Design review: a minibinder against a Bacteroidota rRNA adenine methyltransferase

The target is an rRNA adenine methyltransferase from Bacteroidota, possibly a single domain of it: MPFDPTNPVIQLCVKGMEIEAKSPELAKDLFIQAWNLATTDVEKFTAAHYLARQQDSVAEKLDWDLRALQLALQSQDDSLTASYPSLYLNVGKGYEELDDPEQAKSYYQRALSYTHHLPTDGYGKMIKQGIESGLKRLMV
The starting minibinder, which serves as the first parent, is: DEEKGARRLAVMLPGSDEIEEIKRDVMSVLDDEEDKEEAKSILREVLEEAVEGAVYYYEKTGDEKTLERLLERIEDNYEAVFG

The two are predicted to dock like this:
Amino acid sequence: MPFDPTNPVIQLCVKGMEIEAKSPELAKDLFIQAWNLATTDVEKFTAAHYLARQQDSVAEKLDWDLRALQLALQSQDDSLTASYPSLYLNVGKGYEELDDPEQAKSYYQRALSYTHHLPTDGYGKMIKQGIESGLKRLMV
Amino acid sequence: DEEKGARRLAVMLPGSDEIEEIKRDVMSVLDDEEDKEEAKSILREVLEEAVEGAVYYYEKTGDEKTLERLLERIEDNYEAVFG
């Protein structure tokens, strides 16, 4: 289970997430601790995902999002396939913000190709809408 | 059951950036009222799923303080859009 609440890496990520809106510097410290504690590919991609959100520049965020995507892909854990759309989406958003629409479109299209692995709940709808919105923005 | 709880926790954890994007879409980017209502509906479902994730985390850890803080954050997100 990729989000096991008894895993100390996951617990650090949860604690960072609960305070990040009000205390972003403290949240970043917790995500760094999670990254340094992580040993498995699952733990590493999870910590990398949250650490990306606390970077000062879009280029640094994109670097961490690319690391998270690569770690998830190399883990060969079938339970992570449902995470691929959001991981590709985040990379696509990074390239769009850096004014590289060709790469952004490529990553959004790859995210779209994995959307059949998304659950049919609110999370799945949220991720799918984000991907479709990104593709629509780039069609102009 | 264990898998469902883990997925609900995942909604709470990775959804921070995506939640902020939906809020931005609803508050300022989307012009079409049907698109806005769809985004609000999705956000409500996501926030309900996040509550389930927070409860699952508490059931597994016993960490009542973290549960309270997670619920507060979820409520803050809800109030930002629907309040």
Every structure, contact and ranking below is a structure prediction model's opinion of the interface, and nothing here was measured in a laboratory.

Trial 1 combines Glu21 to Arg, Val46 to Leu and Leu70 to Tyr, and it ranks lower than the parent. On helix 2, Glu21 pairs with the target's Lys93; Arg21 has no steady partner, probably because it brings positive charge to a positive neighbor. Leu46, on helix 3, keeps Gly122 and Met126 and adds Tyr123. Tyr70, on helix 4, stays against Val14 and Glu18 and gains hydrogen bonds from its backbone to both. The mutations are not separated, and the parent stays.

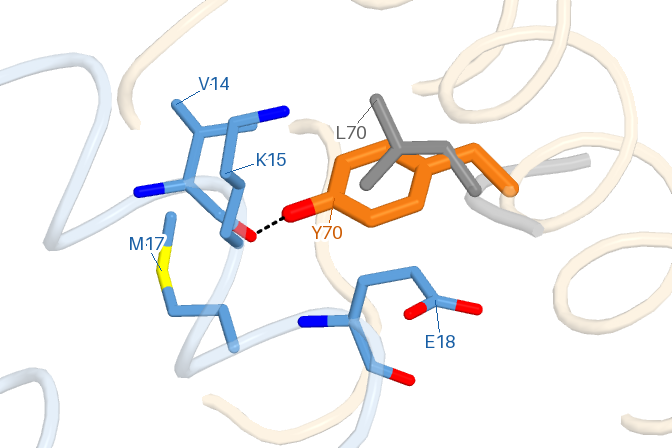
Leu70 to Tyr near the target's Val14, Lys15, Met17 and Glu18, with the old side chain in gray, the new one in orange and the target in blue. Only one of the repeated predictions is pictured each time, with dashes for its possible hydrogen bonds; a bond that most other predictions lack is treated as absent in the text.

Trial 2 pairs Met12 to Leu with Glu79 to Lys, and predicted affinity holds level. Met12 sits on helix 1 against the target's Met17, and Leu12 does the same, plausibly because one greasy side chain replaces another. Residue 79, on helix 4, has no steady target contact in either form. The parent is kept.

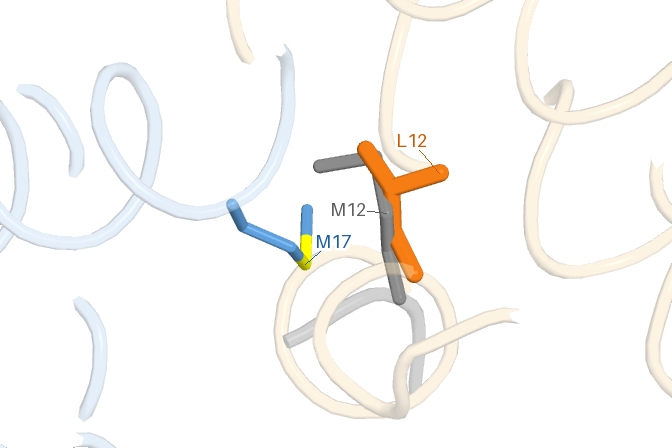
Met12 to Leu beside the target's Met17.

Trial 3 brings Met12 to Gln and Glu18 to Phe, and the design ranks about even with the parent. Gln12 still lies against the target's Met17, and its backbone now hydrogen-bonds to Tyr50. In the loop after helix 1, Phe18 covers the same Met126 and Ile127 that Glu18 did. With contacts so well conserved, a level result is unsurprising, and the parent does not change.

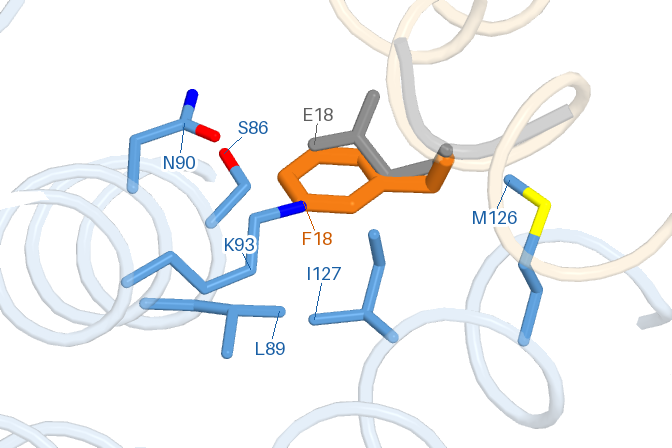
Glu18 to Phe, with the target's Ser86, Leu89, Asn90, Lys93, Met126 and Ile127.

Trial 4 makes three mutations, Glu2 to Asp, Ile42 to Phe and Leu70 to Phe, and predicted affinity falls. Residue 2 only grazes the target's Met1 before and after. On helix 3, Ile42 rests on Lys125 and Met126; Phe42 keeps Lys125 but trades Met126 for Gln129, perhaps a poorer match for a greasy side chain. Phe70 keeps Val14 and Glu18 and adds Met17, so its own contacts show no loss. The parent remains in place.

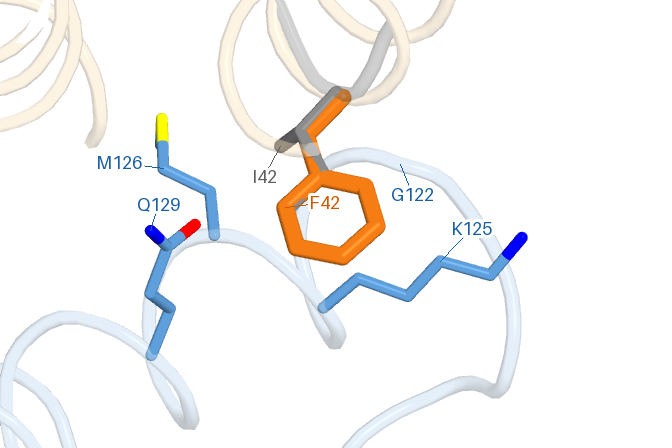
Ile42 to Phe near the target's Gly122, Lys125, Met126 and Gln129.

Trial 5 joins Glu45 to Lys, Glu49 to Ala and Arg69 to Phe, and it ranks far lower. In the parent, helix 3 offers Glu45 to the target's Lys125 and to the backbone of Gly122, while Glu49 hydrogen-bonds to the backbone of Gly122 and Tyr123 despite lying near the like-charged Asp121. On helix 4, Arg69 pairs with the target's Glu18. The model settles on no placement it trusts for the mutant, so its new contacts cannot be read. One likely contributor is Lys45, which would set positive charge against Lys125. The parent stands.

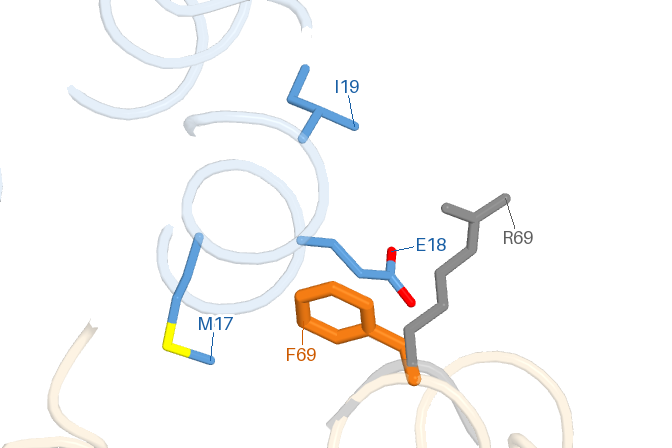
Arg69 to Phe, with the target's Met17, Glu18 and Ile19.

Trial 6 tests Glu18 to Phe alongside Glu49 to His, and the pair ranks lower than the parent. Phe18 now merely grazes the target's Met126. His49 keeps Asp121 but loses Gly122 and the hydrogen bonds to the backbone of Gly122 and Tyr123, and neighboring Glu45 drops its salt bridge with Lys125. Those lost polar contacts may matter, but neither mutation is isolated. The parent carries on.

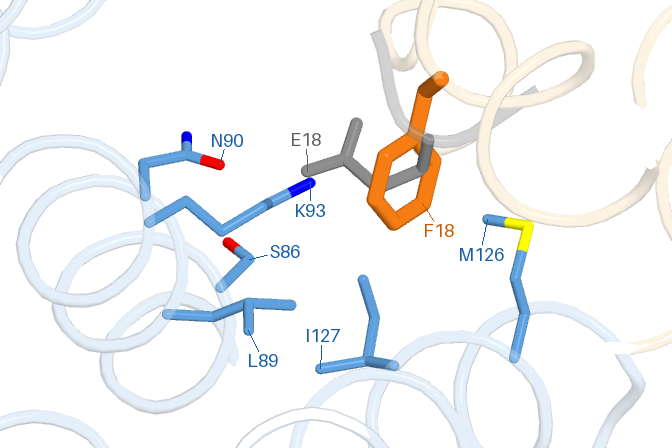
Glu18 to Phe in its second pairing, with the target's Ser86, Leu89, Asn90, Lys93, Met126 and Ile127.

Trial 7 sets Leu13 to Gly, Ile42 to Tyr and Val46 to Met together, and predicted affinity falls. Leu13, on helix 1, nestles among the target's Phe3, Val14, Met17 and Tyr50; Gly13 reaches none of them, as expected of a residue with no side chain to offer. Tyr42 retains Lys125 and Met126 and adds Gln129, while Met46 retains its contacts and adds Tyr123. The gains on helix 3 do not rescue the design, and the parent is retained.

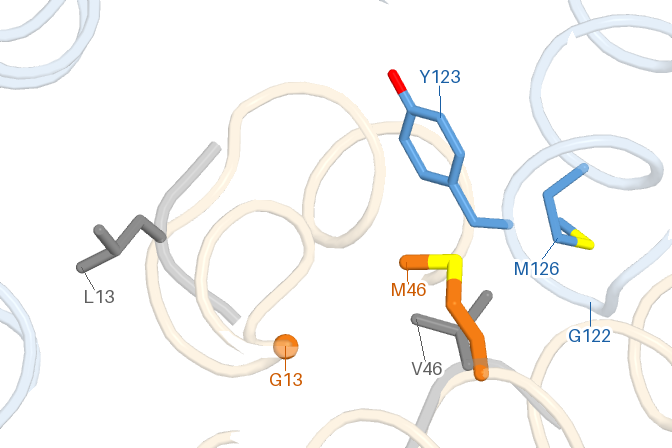
Leu13 to Gly and Val46 to Met, with the old binder laid onto the new pose and the target's Gly122, Tyr123 and Met126 drawn.

Trial 8 changes Val11 to Asn and Ser16 to Glu, and the ranking stays about the same. Val11, on helix 1, lies against the target's Tyr123, and so does Asn11, which suggests this spot tolerates a polar side chain. Glu16, in the loop, only brushes Arg53, much as Ser16 brushed Glu20 and Arg53. The parent is unchanged.

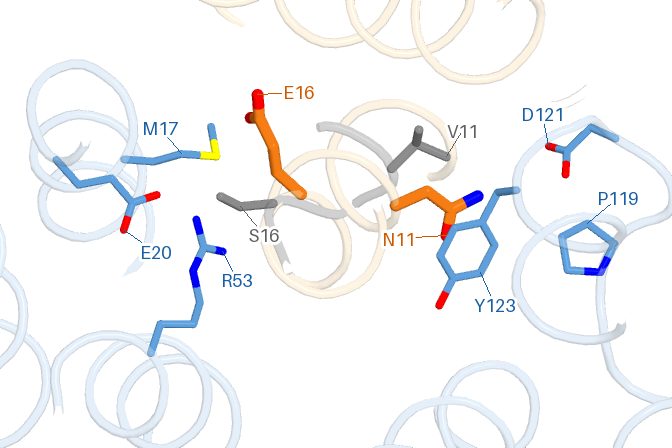
Val11 to Asn and Ser16 to Glu near the target's Met17, Glu20, Arg53, Pro119, Asp121 and Tyr123.

Trial 9 puts Ile42 to Arg with Leu70 to Ser, and the result ranks lower. Arg42 stays against the target's Lys125 and hydrogen-bonds to Gln129, but it gives up Met126. Ser70 loses both Val14 and Glu18, probably because it is too small and polar to replace leucine there. Glu45 also loses its links to Lys125 and the backbone of Gly122. The two mutations cannot be told apart, and the parent stays put.

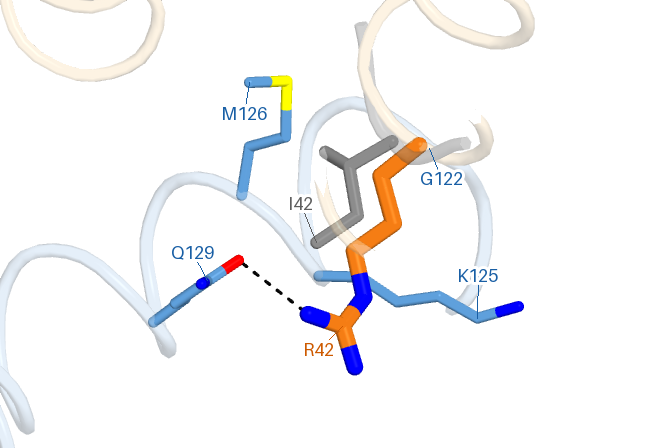
Ile42 to Arg with the target's Gly122, Lys125, Met126 and Gln129.

Trial 10 couples Leu9 to Phe with Pro14 to Met, and the design ranks higher than the parent. Both residues are on helix 1. Leu9 touches the target's Phe3 and Pro5; Phe9 holds these and extends to Ile10 and Val14. Met14 keeps Pro14's contact with His49 and adds Phe3 and Phe45. The larger greasy surface is a likely reason, though the share of each mutation is unknown. This design, with both mutations, becomes the parent.

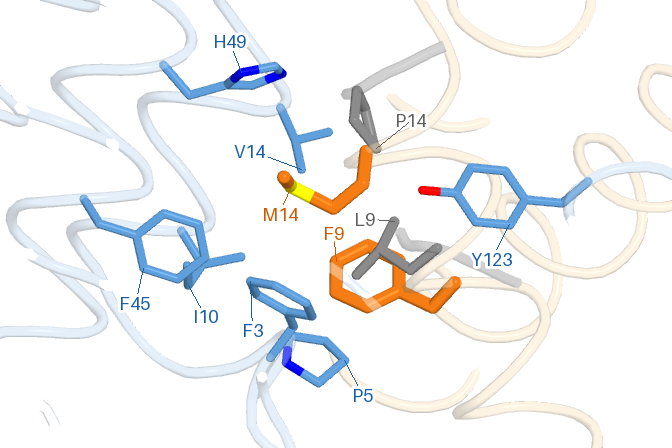
Leu9 to Phe and Pro14 to Met among the target's Phe3, Pro5, Ile10, Val14, Phe45, His49 and Tyr123.

Trial 11 adds Ala6 to Leu, Val29 to Thr and Ala39 to Phe, and predicted affinity rises again. Leu6, on helix 1, keeps its place on the target's Met1. Val29, on helix 2, has no steady contact, whereas Thr29 hydrogen-bonds to Ser133, lies against Ser133, Lys136 and Arg137, and makes a backbone hydrogen bond to Lys136. On helix 3, Ala39 touches nothing steadily, while Phe39 rests on Gln129. New contacts at two formerly idle positions plausibly help, but no single mutation can claim the gain. All three are carried into the new parent.

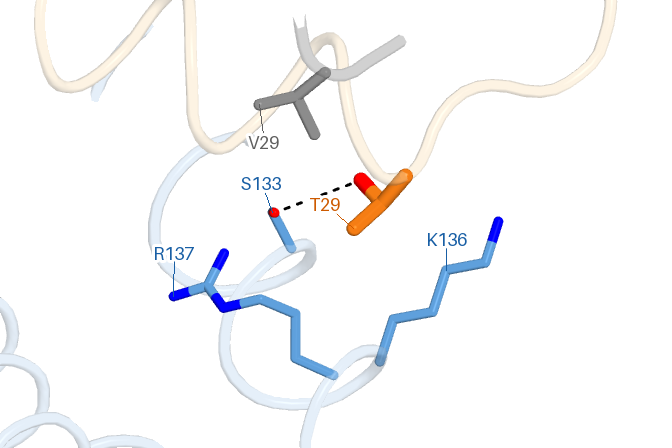
Val29 to Thr, with the old binder laid onto the new pose and the target's Ser133, Lys136 and Arg137 drawn.

Trial 12 tries Arg7 to Gly and Thr66 to Tyr, and it ranks lower than the parent. Arg7, on helix 1, grazes the target's Met1, Pro119 and Asp121; Gly7 grazes only Met1. Tyr66, on helix 4, keeps Thr66's hydrogen bond to Lys15 and its contact with Glu18, but the binder's Asp63 loses its salt bridge with Lys15. Glycine also tends to loosen a helix, a possible reason for the drop. The parent holds its place.

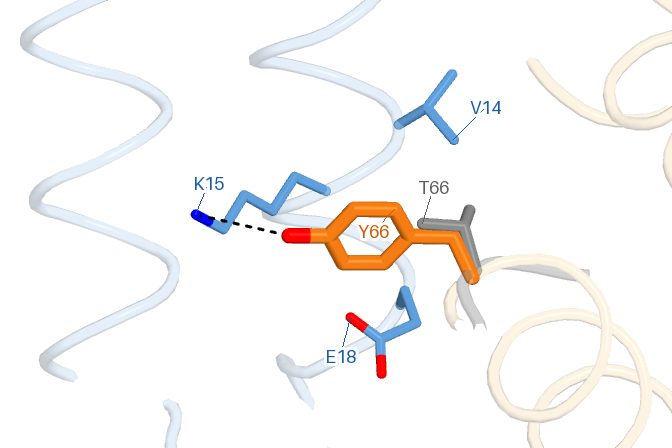
Thr66 to Tyr near the target's Val14, Lys15 and Glu18.

Trial 13 swaps Asp31 to Glu and Arg69 to Lys, and predicted affinity is essentially unchanged. Residue 31, in a loop, has no steady contact either way. Lys69 still lies against the target's Glu18, although the salt bridge is no longer seen. Keeping the positive charge may be enough here. The parent is left as it was.

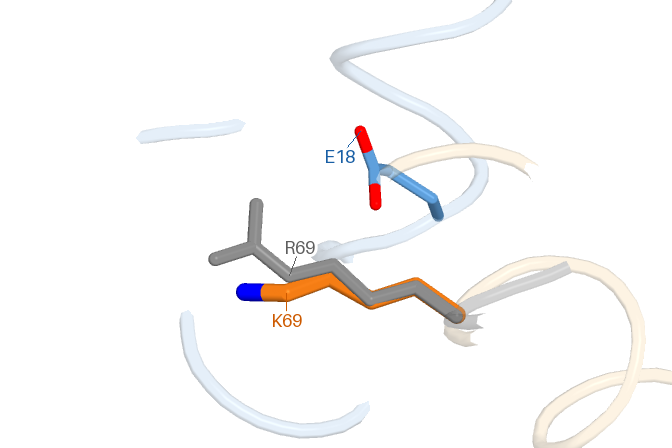
Arg69 to Lys beside the target's Glu18.

Trial 14 takes Phe9 to Leu, Glu33 to Asp and Phe39 to Ala, and it ranks far lower. Leu9 retreats to the target's Phe3 and Pro5, losing Ile10 and Val14, and Ala39 barely reaches Gln129. Residue 33, on helix 3, has no steady contact in either form. The binder's Asp25 also loses its links to Lys93 and Ser133. Giving up aromatic surface at two positions at once is the likely cause, with the split between them unresolved. The parent stays.

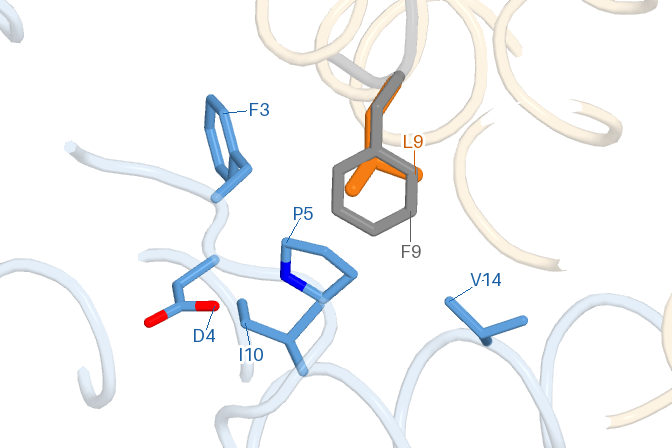
Phe9 to Leu with the target's Phe3, Asp4, Pro5, Ile10 and Val14.

Trial 15 carries Glu18 to Tyr, Ile19 to Val and Arg69 to Asp, and the design ranks level with the parent. Tyr18 keeps the target's His49, spreads over Ser86, Asn90, Met126 and Ile127, and hydrogen-bonds to Asn90. Val19, at the start of helix 2, only skims Met126, where Ile19 rested firmly. Asp69 faces the like-charged Glu18 of the target. Tyr18's gains may offset the losses, but the contacts cannot prove it. The parent is not replaced.

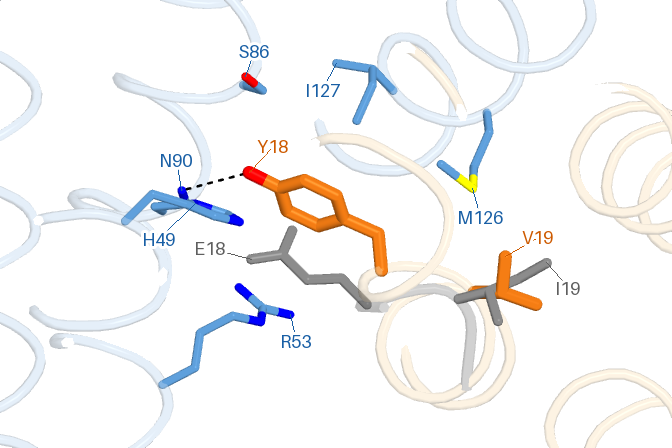
Glu18 to Tyr and Ile19 to Val near the target's His49, Arg53, Ser86, Asn90, Met126 and Ile127.

Trial 16 unites Glu21 to Asp, Glu49 to Arg and Tyr57 to Phe, and predicted affinity stays about even. Asp21 loses the target's Lys93, and Arg49 loses Asp121 and the hydrogen bonds to the backbone of Gly122 and Tyr123. Phe57, on helix 3, keeps Pro5, Gln11 and Val14, which suggests the ring matters more than the hydroxyl. The contacts do not explain why the other losses cost so little. The parent persists.

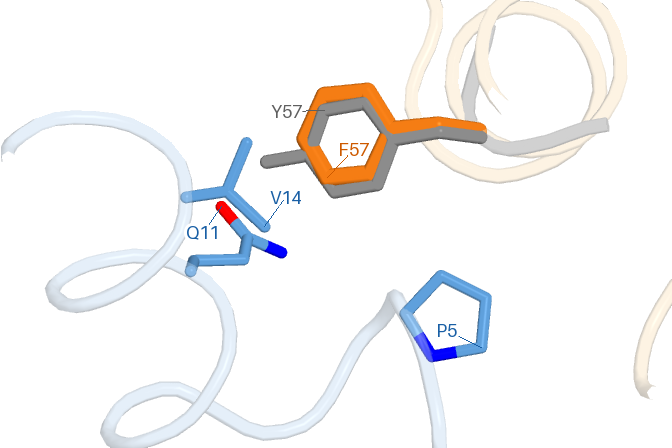
Tyr57 to Phe against the target's Pro5, Gln11 and Val14.

Trial 17 places Leu6 to Met beside Glu21 to Asp, and the ranking barely moves. Met6 only grazes the target's Met1 and Phe3, where Leu6 sat squarely on Met1. Asp21 leaves Lys93 and forms a salt bridge with Arg53 instead, so its negative charge still finds a positive partner, a plausible reason for the tie. The parent is retained.

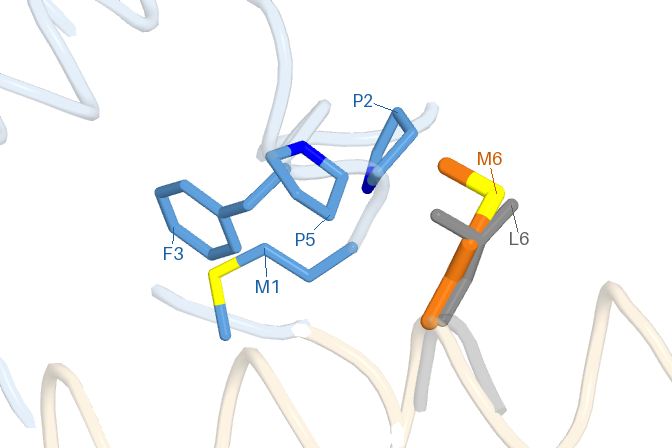
Leu6 to Met near the target's Met1, Pro2, Phe3 and Pro5.

Trial 18 groups Arg7 to Phe, Asp25 to Trp and Glu45 to Tyr, and it ranks far lower than the parent. Phe7 lies against the target's Pro119. Trp25, on helix 2, covers Lys93, Glu96 and Arg137 and keeps a backbone hydrogen bond to Ser133, but the salt bridge with Lys93 is gone. Tyr45 touches Asp121 and Gly122 without the salt bridge to Lys125. Losing two acidic side chains beside lysines is a likely cause, though the three mutations are not separated. The parent is unchanged.

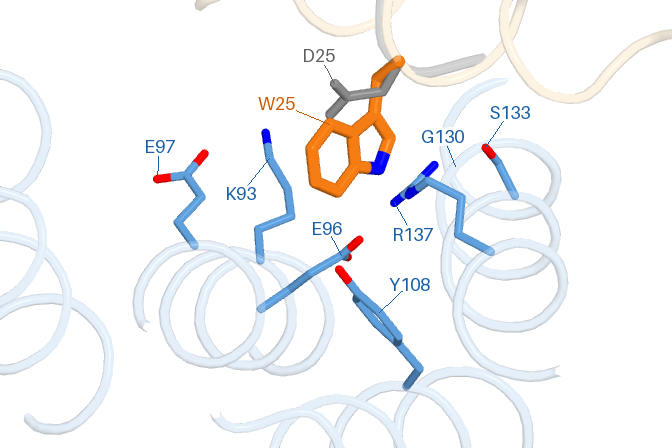
Asp25 to Trp with the target's Lys93, Glu96, Glu97, Tyr108, Gly130, Ser133 and Arg137.

The best design is therefore the one from trial 11, which carries Ala6 to Leu, Leu9 to Phe, Pro14 to Met, Val29 to Thr and Ala39 to Phe, and ranks far higher than the start: DEEKGLRRFAVMLMGSDEIEEIKRDVMSTLDDEEDKEEFKSILREVLEEAVEGAVYYYEKTGDEKTLERLLERIEDNYEAVFG

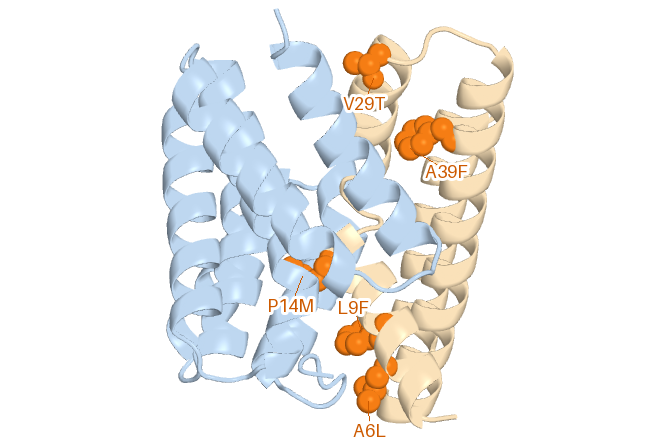
The whole final complex, with the target in pale blue, the binder in pale orange and the side chains that differ from the start as orange spheres.

For this target, the predictions favor a greasy helix 1 facing Phe3, Pro5, Ile10, Val14 and Met17. Phe at position 9 is the best supported choice, since it arrives with a gain and leaves with a large loss, though never alone. Met14 belongs to the same gain. Leu13 looks worth keeping, while positions 6, 11 and 12 accept some substitution. On helix 3, Tyr or Phe at 57 serves the same greasy patch.

Around Gly122, Lys125 and Met126, the predictions favor keeping Ile42, Val46 and Glu45. Every replacement tried at these positions sits in a design that ranks lower, always with other mutations. Leu70, against Val14, has the same record. On helix 2, acidic side chains suit the lysine and arginine neighbors: Asp25 is best left alone, and position 21 tolerates Asp but appears in a weaker design as Arg. Thr29 and Phe39 came in with a gain, and their contacts with Ser133, Lys136, Arg137 and Gln129 make them sensible to keep.

The things to avoid are positive charge near Lys93 and Lys125, glycine within helix 1, and shrinking the greasy contacts at 9, 13 and 70. Positions 18, 49 and 69 are less clear, because each has changes that rank level and others that sit in weaker designs. They are reasonable places to explore, preferably one mutation at a time.